# Nanobody mutations against a bacterial HPt domain-containing protein

The target, a bacterial HPt domain-containing protein: MLKGPPSESGRFRKRKPASDTGNKIRPINFERAITVFDGDETFLRKLLKDFLKNAEGQIQNIRQGISDKNPEIVWREAHSVKGSAMNLTANNLSDLAFELEKIGKSGILEGSAEVLEKLETAFYCLKTYVKDKFEEPKKRGADHENPDCR

The starting nanobody, numbered sequentially along its chain: QVQLVESGGSLVQPGGSLRLSCAASGRTSDIPVMGWFRQAPGKEREFVAAIIGFSDVANYADSAKGRFTLSRDNTKNTVYLQMNSLKPDDTAVYYCAAGAGIFSLRKPGGYDYWGQGTQVTVSS

Folding the sequences together gives this model.
């Protein structure tokens, strides 16, 4: 009869296996960003706007690279997205970009379309999150539907 | 794998201006942040300004705001620190640094690469 005497490992748990989703469905840790930069929303807004513009172009290049069967373009652009997303703690976006980077470096693009679709969804969710935080002019209307953002 | 070379340090009078340059070479494609720090005699190295690799926006220390402007030449992997209205308190060795993450850009320990430094002296 043993029921749970060995469940006393929480005291020295250095790393929890569960993913770091402490921000629930937030694509980046906005509160940490505001704290680190002393509430400077003007700086953070510009930084995020530039990131989104650059990443959107890079993701389009990845899509084109897959269509053109060009693995080098895929891993090069994905590497760049991974780096900038990781810097902003957009971890889901960064992880998906890393998957595409690995696929591109393998030279074999099988499976890349599925990962790209996930990357595009994560990017759309991040873009929407940032716009809602900063109240952009009305952009909703008849645009495409919002995907489920977790 | 990244080399940083500062230039432009000089002696100037109070109220004067000076432009520092930092050229990066080597494997520069993965540099997310470039910044400037300074160290006066007997003091710790302190943050001055940093610019993020995917953006032209810069973050400044309070002592630099309104007087210093950090910019980048995207084609040369070079950043420039324009320093105006210089004061004797700005006297220091100015160091270029590269490689920090965005959330550690104000901390010297966050940077992987450093230049040799260039002396700025503001004196009558």
């Amino acid at each position: 009869m043993l029921k749970g005497p060995p469940s006393e490992s929480g005291r020295f748990r250095k790393r929890k296996p569960a993913s770091d989703t402490g921000n629930k469905i937030r694509p980046i840790n906005f509160e940490r960003a505001i704290t680190v930069f002393d509430g400077d929303e003007t700086f953070l807004r510009k930084l995020l706007k530039d990131f989104l513009k650059n990443a959107e172009g890079q993701i389009q290049n990845i899509r084109q690279g897959i269509s053109d069967k060009n693995p080098e373009i895929v891993w090069r652009e994905a590497h760049s997205v991974k780096g900038s997303a990781m810097n902003l703690t957009a971890n889901n976006l960064s992880d998906l970009a890393f998957e595409l980077e690995k696929i591109g470096k393998s030279g074999i693009l099988e499976g890349s379309a599925e990962v790209l679709e996930k990357l595009e969804t994560a990017f759309y969710c991040l873009k929407t999150y940032v716009k809602d935080k900063f109240e952009e002019p009305k952009k909703r209307g008849a645009d495409h539907e919002n995907p489920d953002c977790r | 794998q990244v080399q940083l070379v500062e230039s432009g340090g000089s002696l100037v009078q109070p109220g004067g201006s000076l432009r520092l340059s930092c050229a990066a070479s080597g494997r520069t494609s993965d540099i997310p942040v470039m910044g400037w720090f300074r160290q006066a005699p007997g003091k710790e190295r302190e943050f001055v300004a940093a610019i993020i690799g995917f953006s032209d926006v810069a973050n400044y220390a309070d002592s630099a705001k309104g007087r210093f402007t950090l910019s980048r030449d995207n084609t040369k992997n070079t950043v420039y620190l324009q320093m105006n209205s210089l004061k004797p308190d700005d006297t220091a060795v100015y160091y270029c640094a590269a490689g920090a993450g965005i959330f550690s850009l104000r901390k010297p320990g966050g940077y992987d690469y450093w230049g040799q430094g260039t002396q700025v002296t503001v004196s009558s």

All structures and binding effects here are computed, and only experiments could confirm them.

## F54T/N59K

What happens when the nanobody's CDR2 receives F54T/N59K? Predicted affinity decreases sharply, and the starting sequence remains the parent sequence.

In the parent, F54 nestles among target L47, D50, F51, S84 and L88, while N59 rests against target F37 and F43. The variant has no reliable pose. Shrinking the ring or placing a charge beside aromatic residues could each be costly, but their effects cannot be separated.

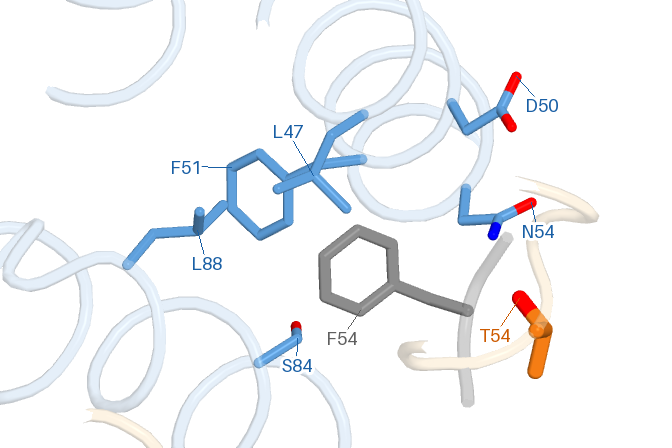
F54T is laid onto the parent's pose near target L47, F51 and L88, with the old side chain gray, the new one orange and target residues blue. The close-ups each come from a single predicted structure, whose polar contacts are dashed; the description keeps to bonds found in a majority of the models.

## S55N/F103T

How does the nanobody fare with S55N in CDR2 and F103T in CDR3? It is predicted to bind far worse, so both mutations are dropped.

The parent's S55 hydrogen-bonds to target D50, and its F103 covers target R32, A33, V36, F37, L88 and T89. No dependable pose emerges for the variant, and either mutation could be responsible.

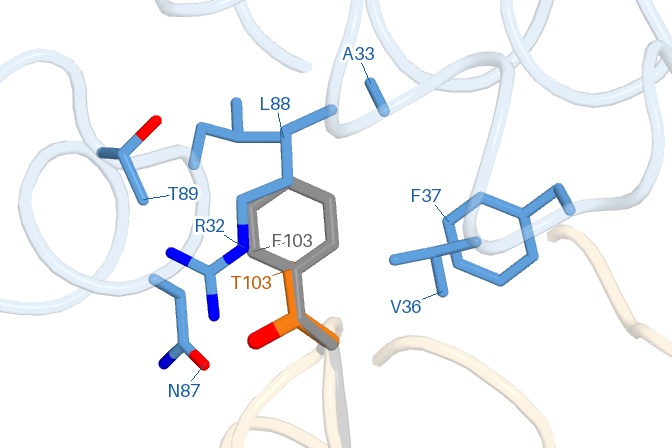
F103T is laid onto the parent's pose near target R32, V36 and F37.

## V57A

What does trimming a CDR2 side chain with V57A do? Predicted affinity increases, and this variant becomes the parent sequence.

Alanine touches the same target residues as valine: F43, K46 and L47. The pose shifts, however, bringing nanobody L105 against target F43 and, less favorably, nanobody D62 near the like-charged target D38. The smaller side chain may let the loops settle more comfortably.

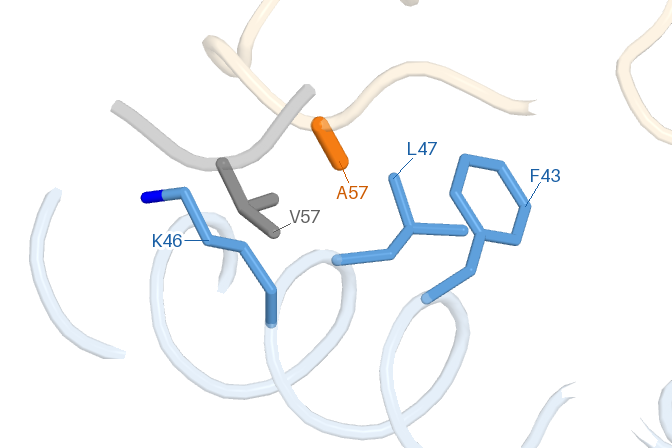
V57A is shown beside target F43, K46 and L47.

## S29E

Does adding a negative charge to CDR1 with S29E matter? Predicted affinity is essentially unchanged, and the parent is kept.

Neither serine nor glutamate makes lasting contact with the target, which probably explains the tolerance. The pose does move, separating nanobody L105 from target F43.

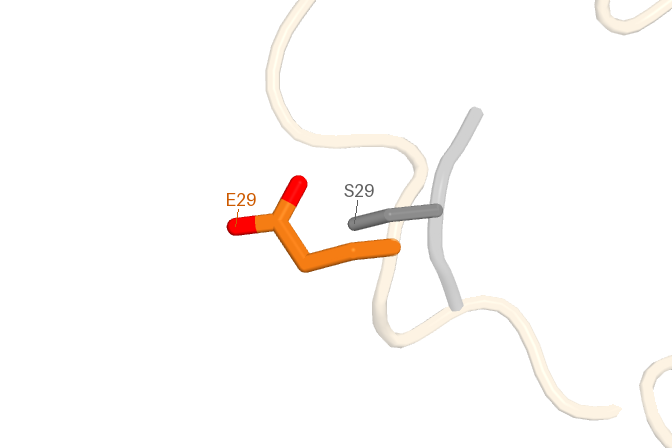
S29E is shown with no target residue close enough to draw.

## F103V

What follows from F103V, which puts a small branched side chain in CDR3? The result is a predicted loss, so the mutation is set aside.

Phenylalanine lies across target R32, A33, V36, F37 and T89, whereas valine only grazes V36 and N87. As the pose shifts, nanobody A57 leaves target L47 and nanobody L105 leaves target F43. Contact seems to be lost with nothing to compensate.

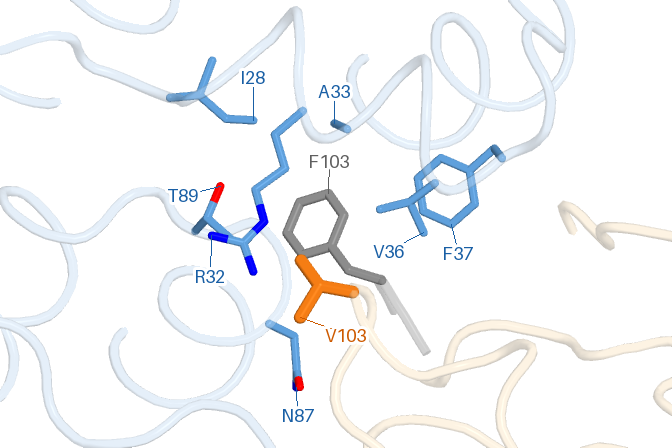
F103V is shown near target R32, V36, F37 and N87.

## F54L

How does leucine compare with the CDR2 aromatic ring in F54L? The variant is predicted to bind worse and is not kept.

F54 fits against target L47, F51, S84 and L88, and its backbone hydrogen-bonds to the target's N54. Leucine merely brushes target N54 and S84, and the altered pose also breaks the hydrogen bond from nanobody D30 to target H79. Hydrophobicity alone appears insufficient here without the ring's size and shape.

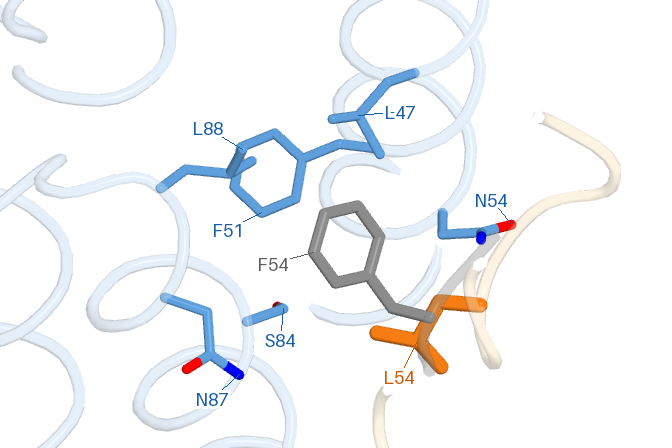
F54L is shown among target L47, F51, N54, S84 and L88.

## R27F/L105S

What comes of pairing R27F in CDR1 with L105S in CDR3? Predicted affinity stays about level, and the parent stands.

Nanobody position 27 has no stable target contact with either side chain. L105 leans on target F37 and F43, while serine hardly reaches F37. In the shifted pose, nanobody D30 loses its bond to target H79, but nanobody N59 and R106 move against target F37, perhaps offsetting the losses.

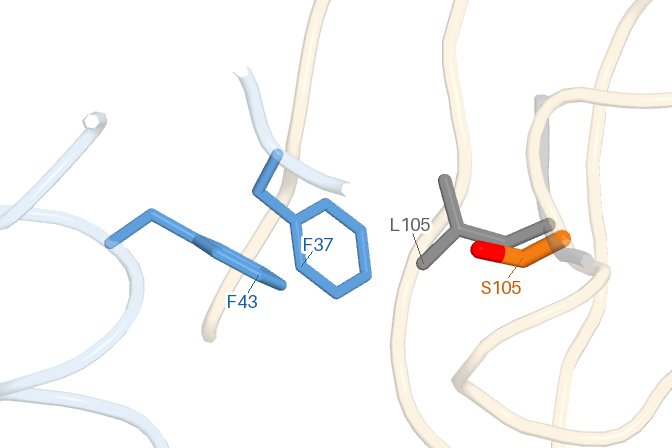
L105S is shown beside target F37 and F43.

## F103R

What if CDR3 takes a long, charged side chain through F103R? There is a predicted gain, making this variant the parent sequence.

Arginine gives up the ring's broad contact and only skims target V36. The pose rearranges so that nanobody L105 forms a backbone-to-backbone hydrogen bond with V36, and nanobody D62 moves away from target D38. Nanobody A57 and I102 lose contact with target L47 and L88, respectively.

Valine also shed the ring's contacts but brought neither the new bond nor the charge relief, so the benefit plausibly comes from this particular repositioning.

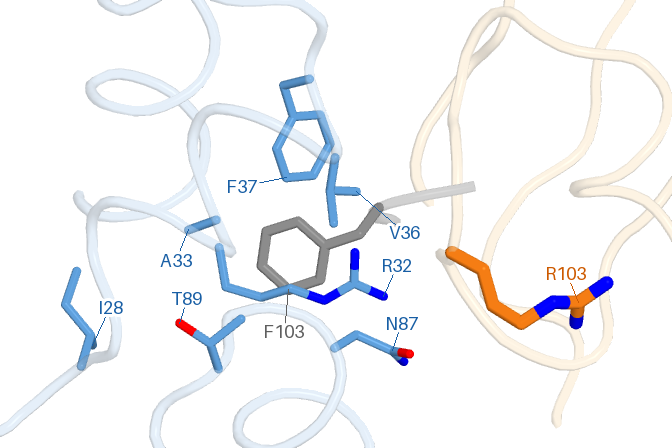
F103R is shown near target R32, V36 and F37.

## I102V/L105W

How does CDR3 respond to I102V/L105W? A large predicted loss follows, and neither mutation is retained.

Valine still touches target F37 and N87 but lacks the backbone hydrogen bond that I102 makes to N87. Tryptophan, like leucine, contacts target F37 and F43 and hydrogen-bonds to the backbone of V36. The missing N87 bond is a possible cause, though this variant cannot separate the mutations.

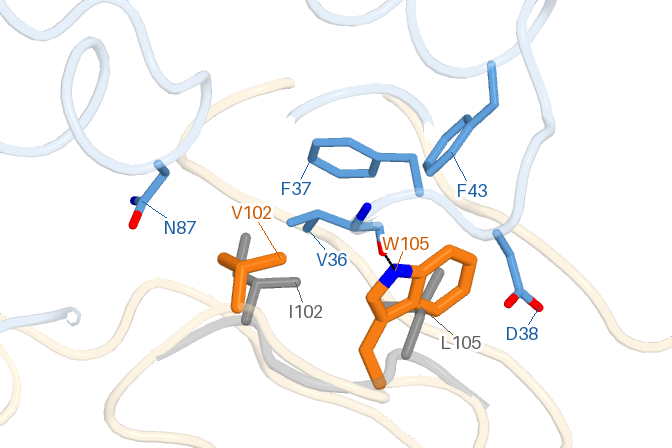
I102V/L105W is shown near target V36, F37, F43 and N87, with the parent laid onto the new pose.

## P32N

What is the effect of replacing a CDR1 proline through P32N? Predicted affinity decreases, leaving the parent in place.

Proline sits against target N87, while asparagine meets target G83 instead. Nanobody I102 gains contact with target V36, apparently too little to compensate. Proline's rigidity may also help shape the loop.

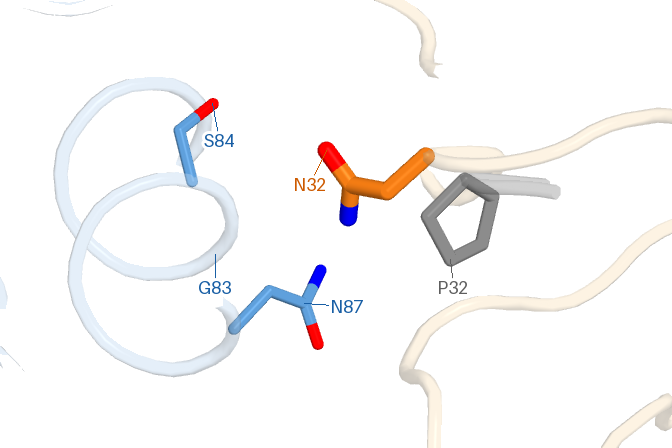
P32N is shown near target G83, S84 and N87.

## N59G

What happens when N59G removes a CDR2 side chain? The nanobody is predicted to bind worse, so asparagine stays.

In the current parent, N59 hydrogen-bonds to target D40 and rests on target F43. Glycine loses the bond and scarcely touches the ring, suggesting that the amide side chain provides useful polar and packing contacts.

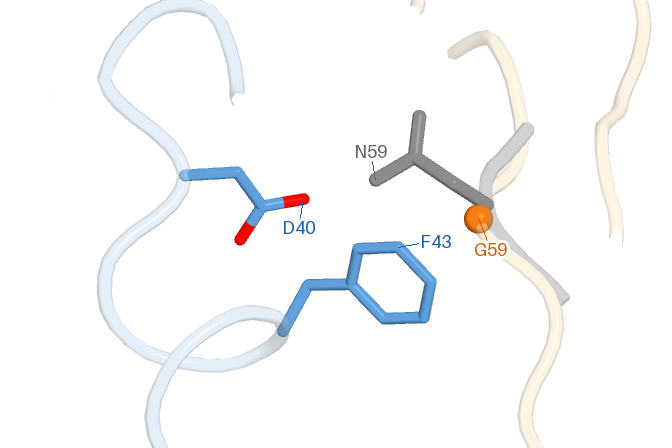
N59G is shown beside target D40 and F43.

## R106E

Does reversing a CDR3 charge with R106E change the picture? Predicted affinity decreases steeply, and the mutation is discarded.

R106 lies against target D38 and forms a salt bridge with it. The variant yields no trustworthy pose, but glutamate would be expected to turn that attraction into repulsion.

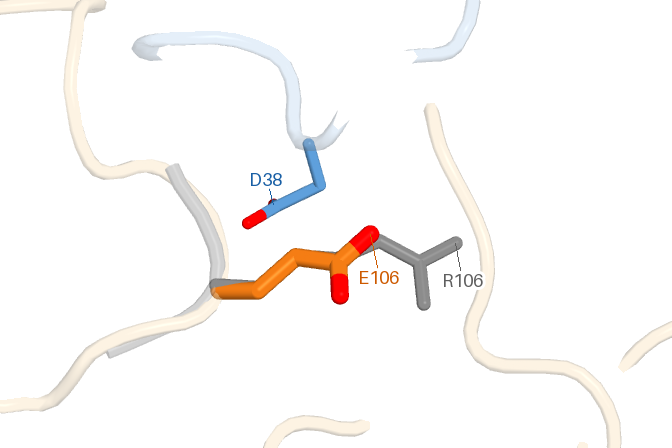
R106E is laid onto the parent's pose beside target D38.

## D30V/F54H

What do D30V in CDR1 and F54H in CDR2 do together? They produce a large predicted loss and are not carried forward.

Valine loses the hydrogen bond from D30 to target H79. Histidine keeps much of the phenylalanine's packing and its backbone bond to target N54. It also trades contact with target S84 for D50 and hydrogen-bonds to the backbone of target L47. The lost H79 bond or a polar ring in hydrophobic surroundings could explain the result, but neither is tested alone.

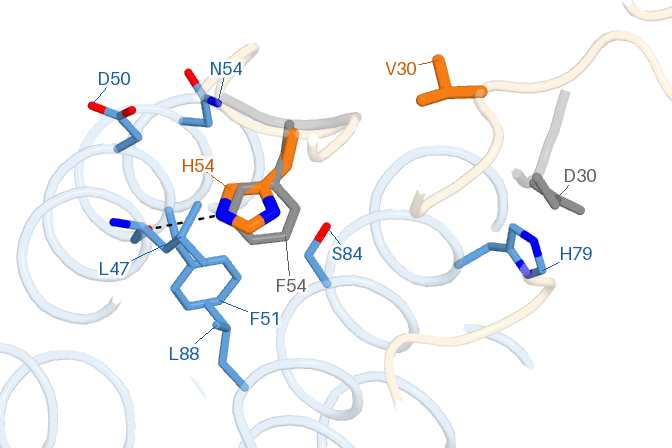
D30V/F54H is shown with target H79, L47, F51 and L88.

## S29E/G101I

How does S29E in CDR1 fare alongside G101I in CDR3? Predicted affinity increases, and both mutations enter the parent sequence.

E29 again makes no persistent target contact. Glycine 101 only grazes target N87, while isoleucine lightly touches both M86 and N87, and neighboring nanobody I102 gains contact with target V36. S29E was neutral in an earlier parent, so G101I is the likelier contributor, perhaps by stiffening the loop, though it is never tested alone.

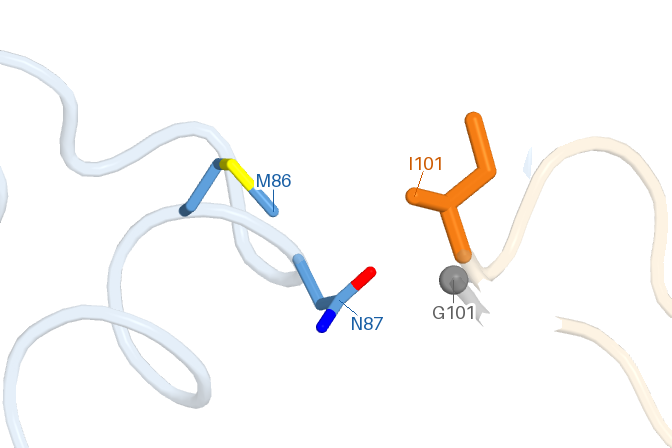
G101I is shown beside target M86 and N87.

## I102V

What does I102V do to CDR3 on its own? The variant is predicted to bind far worse, and isoleucine is retained.

I102 presses against target V36, F37 and N87, with a backbone hydrogen bond to N87. Valine, just one carbon smaller, loses that bond and makes only glancing contact with V36 and N87. Nanobody P32 also leaves target N87, while nanobody I52 exchanges target F43 for F37. Isoleucine's reach appears to hold this region in place, which could also account for the I102V/L105W result.

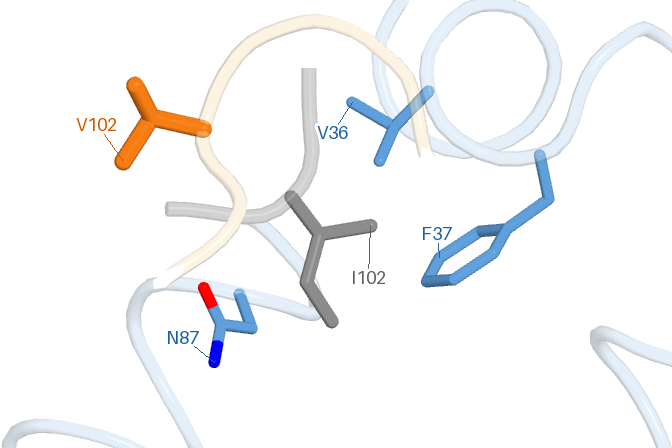
I102V is shown near target V36, F37 and N87.

## What this target wants from a binder

The best design carries S29E/V57A/G101I/F103R and is predicted to bind far better than the starting nanobody, with a confidently modelled interface.

Its sequence: QVQLVESGGSLVQPGGSLRLSCAASGRTEDIPVMGWFRQAPGKEREFVAAIIGFSDAANYADSAKGRFTLSRDNTKNTVYLQMNSLKPDDTAVYYCAAGAIIRSLRKPGGYDYWGQGTQVTVSS

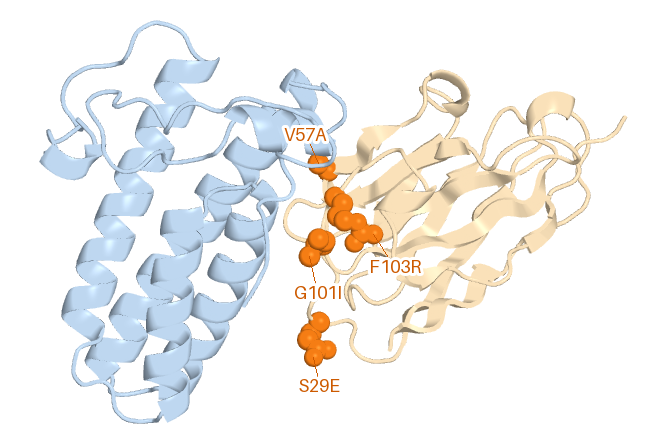
The final complex shows the target in pale blue, the nanobody in pale orange and the side chains that differ from the start as orange spheres.

The predictions favor hydrophobic side chains fitted closely to the target's helices. These are phenylalanine at nanobody position 54 against target L47, F51 and L88, and isoleucine at 102 against target V36, F37 and N87. Nanobody I52 and L105 add packing on target F43, and P32 rests on target N87.

Around this core, the modelled interface pairs nanobody D30 with target H79, S55 with target D50, N59 with target D40, and R106 with target D38. Backbone hydrogen bonds link nanobody F54, I102 and L105 to target N54, N87 and V36, respectively. Alanine is preferred to valine at nanobody position 57, and arginine to phenylalanine or valine at 103, apparently through their effects on the pose.

The predictions argue against shrinking nanobody F54, N59 or I102, swapping P32 for asparagine, or placing a negative charge opposite target D38.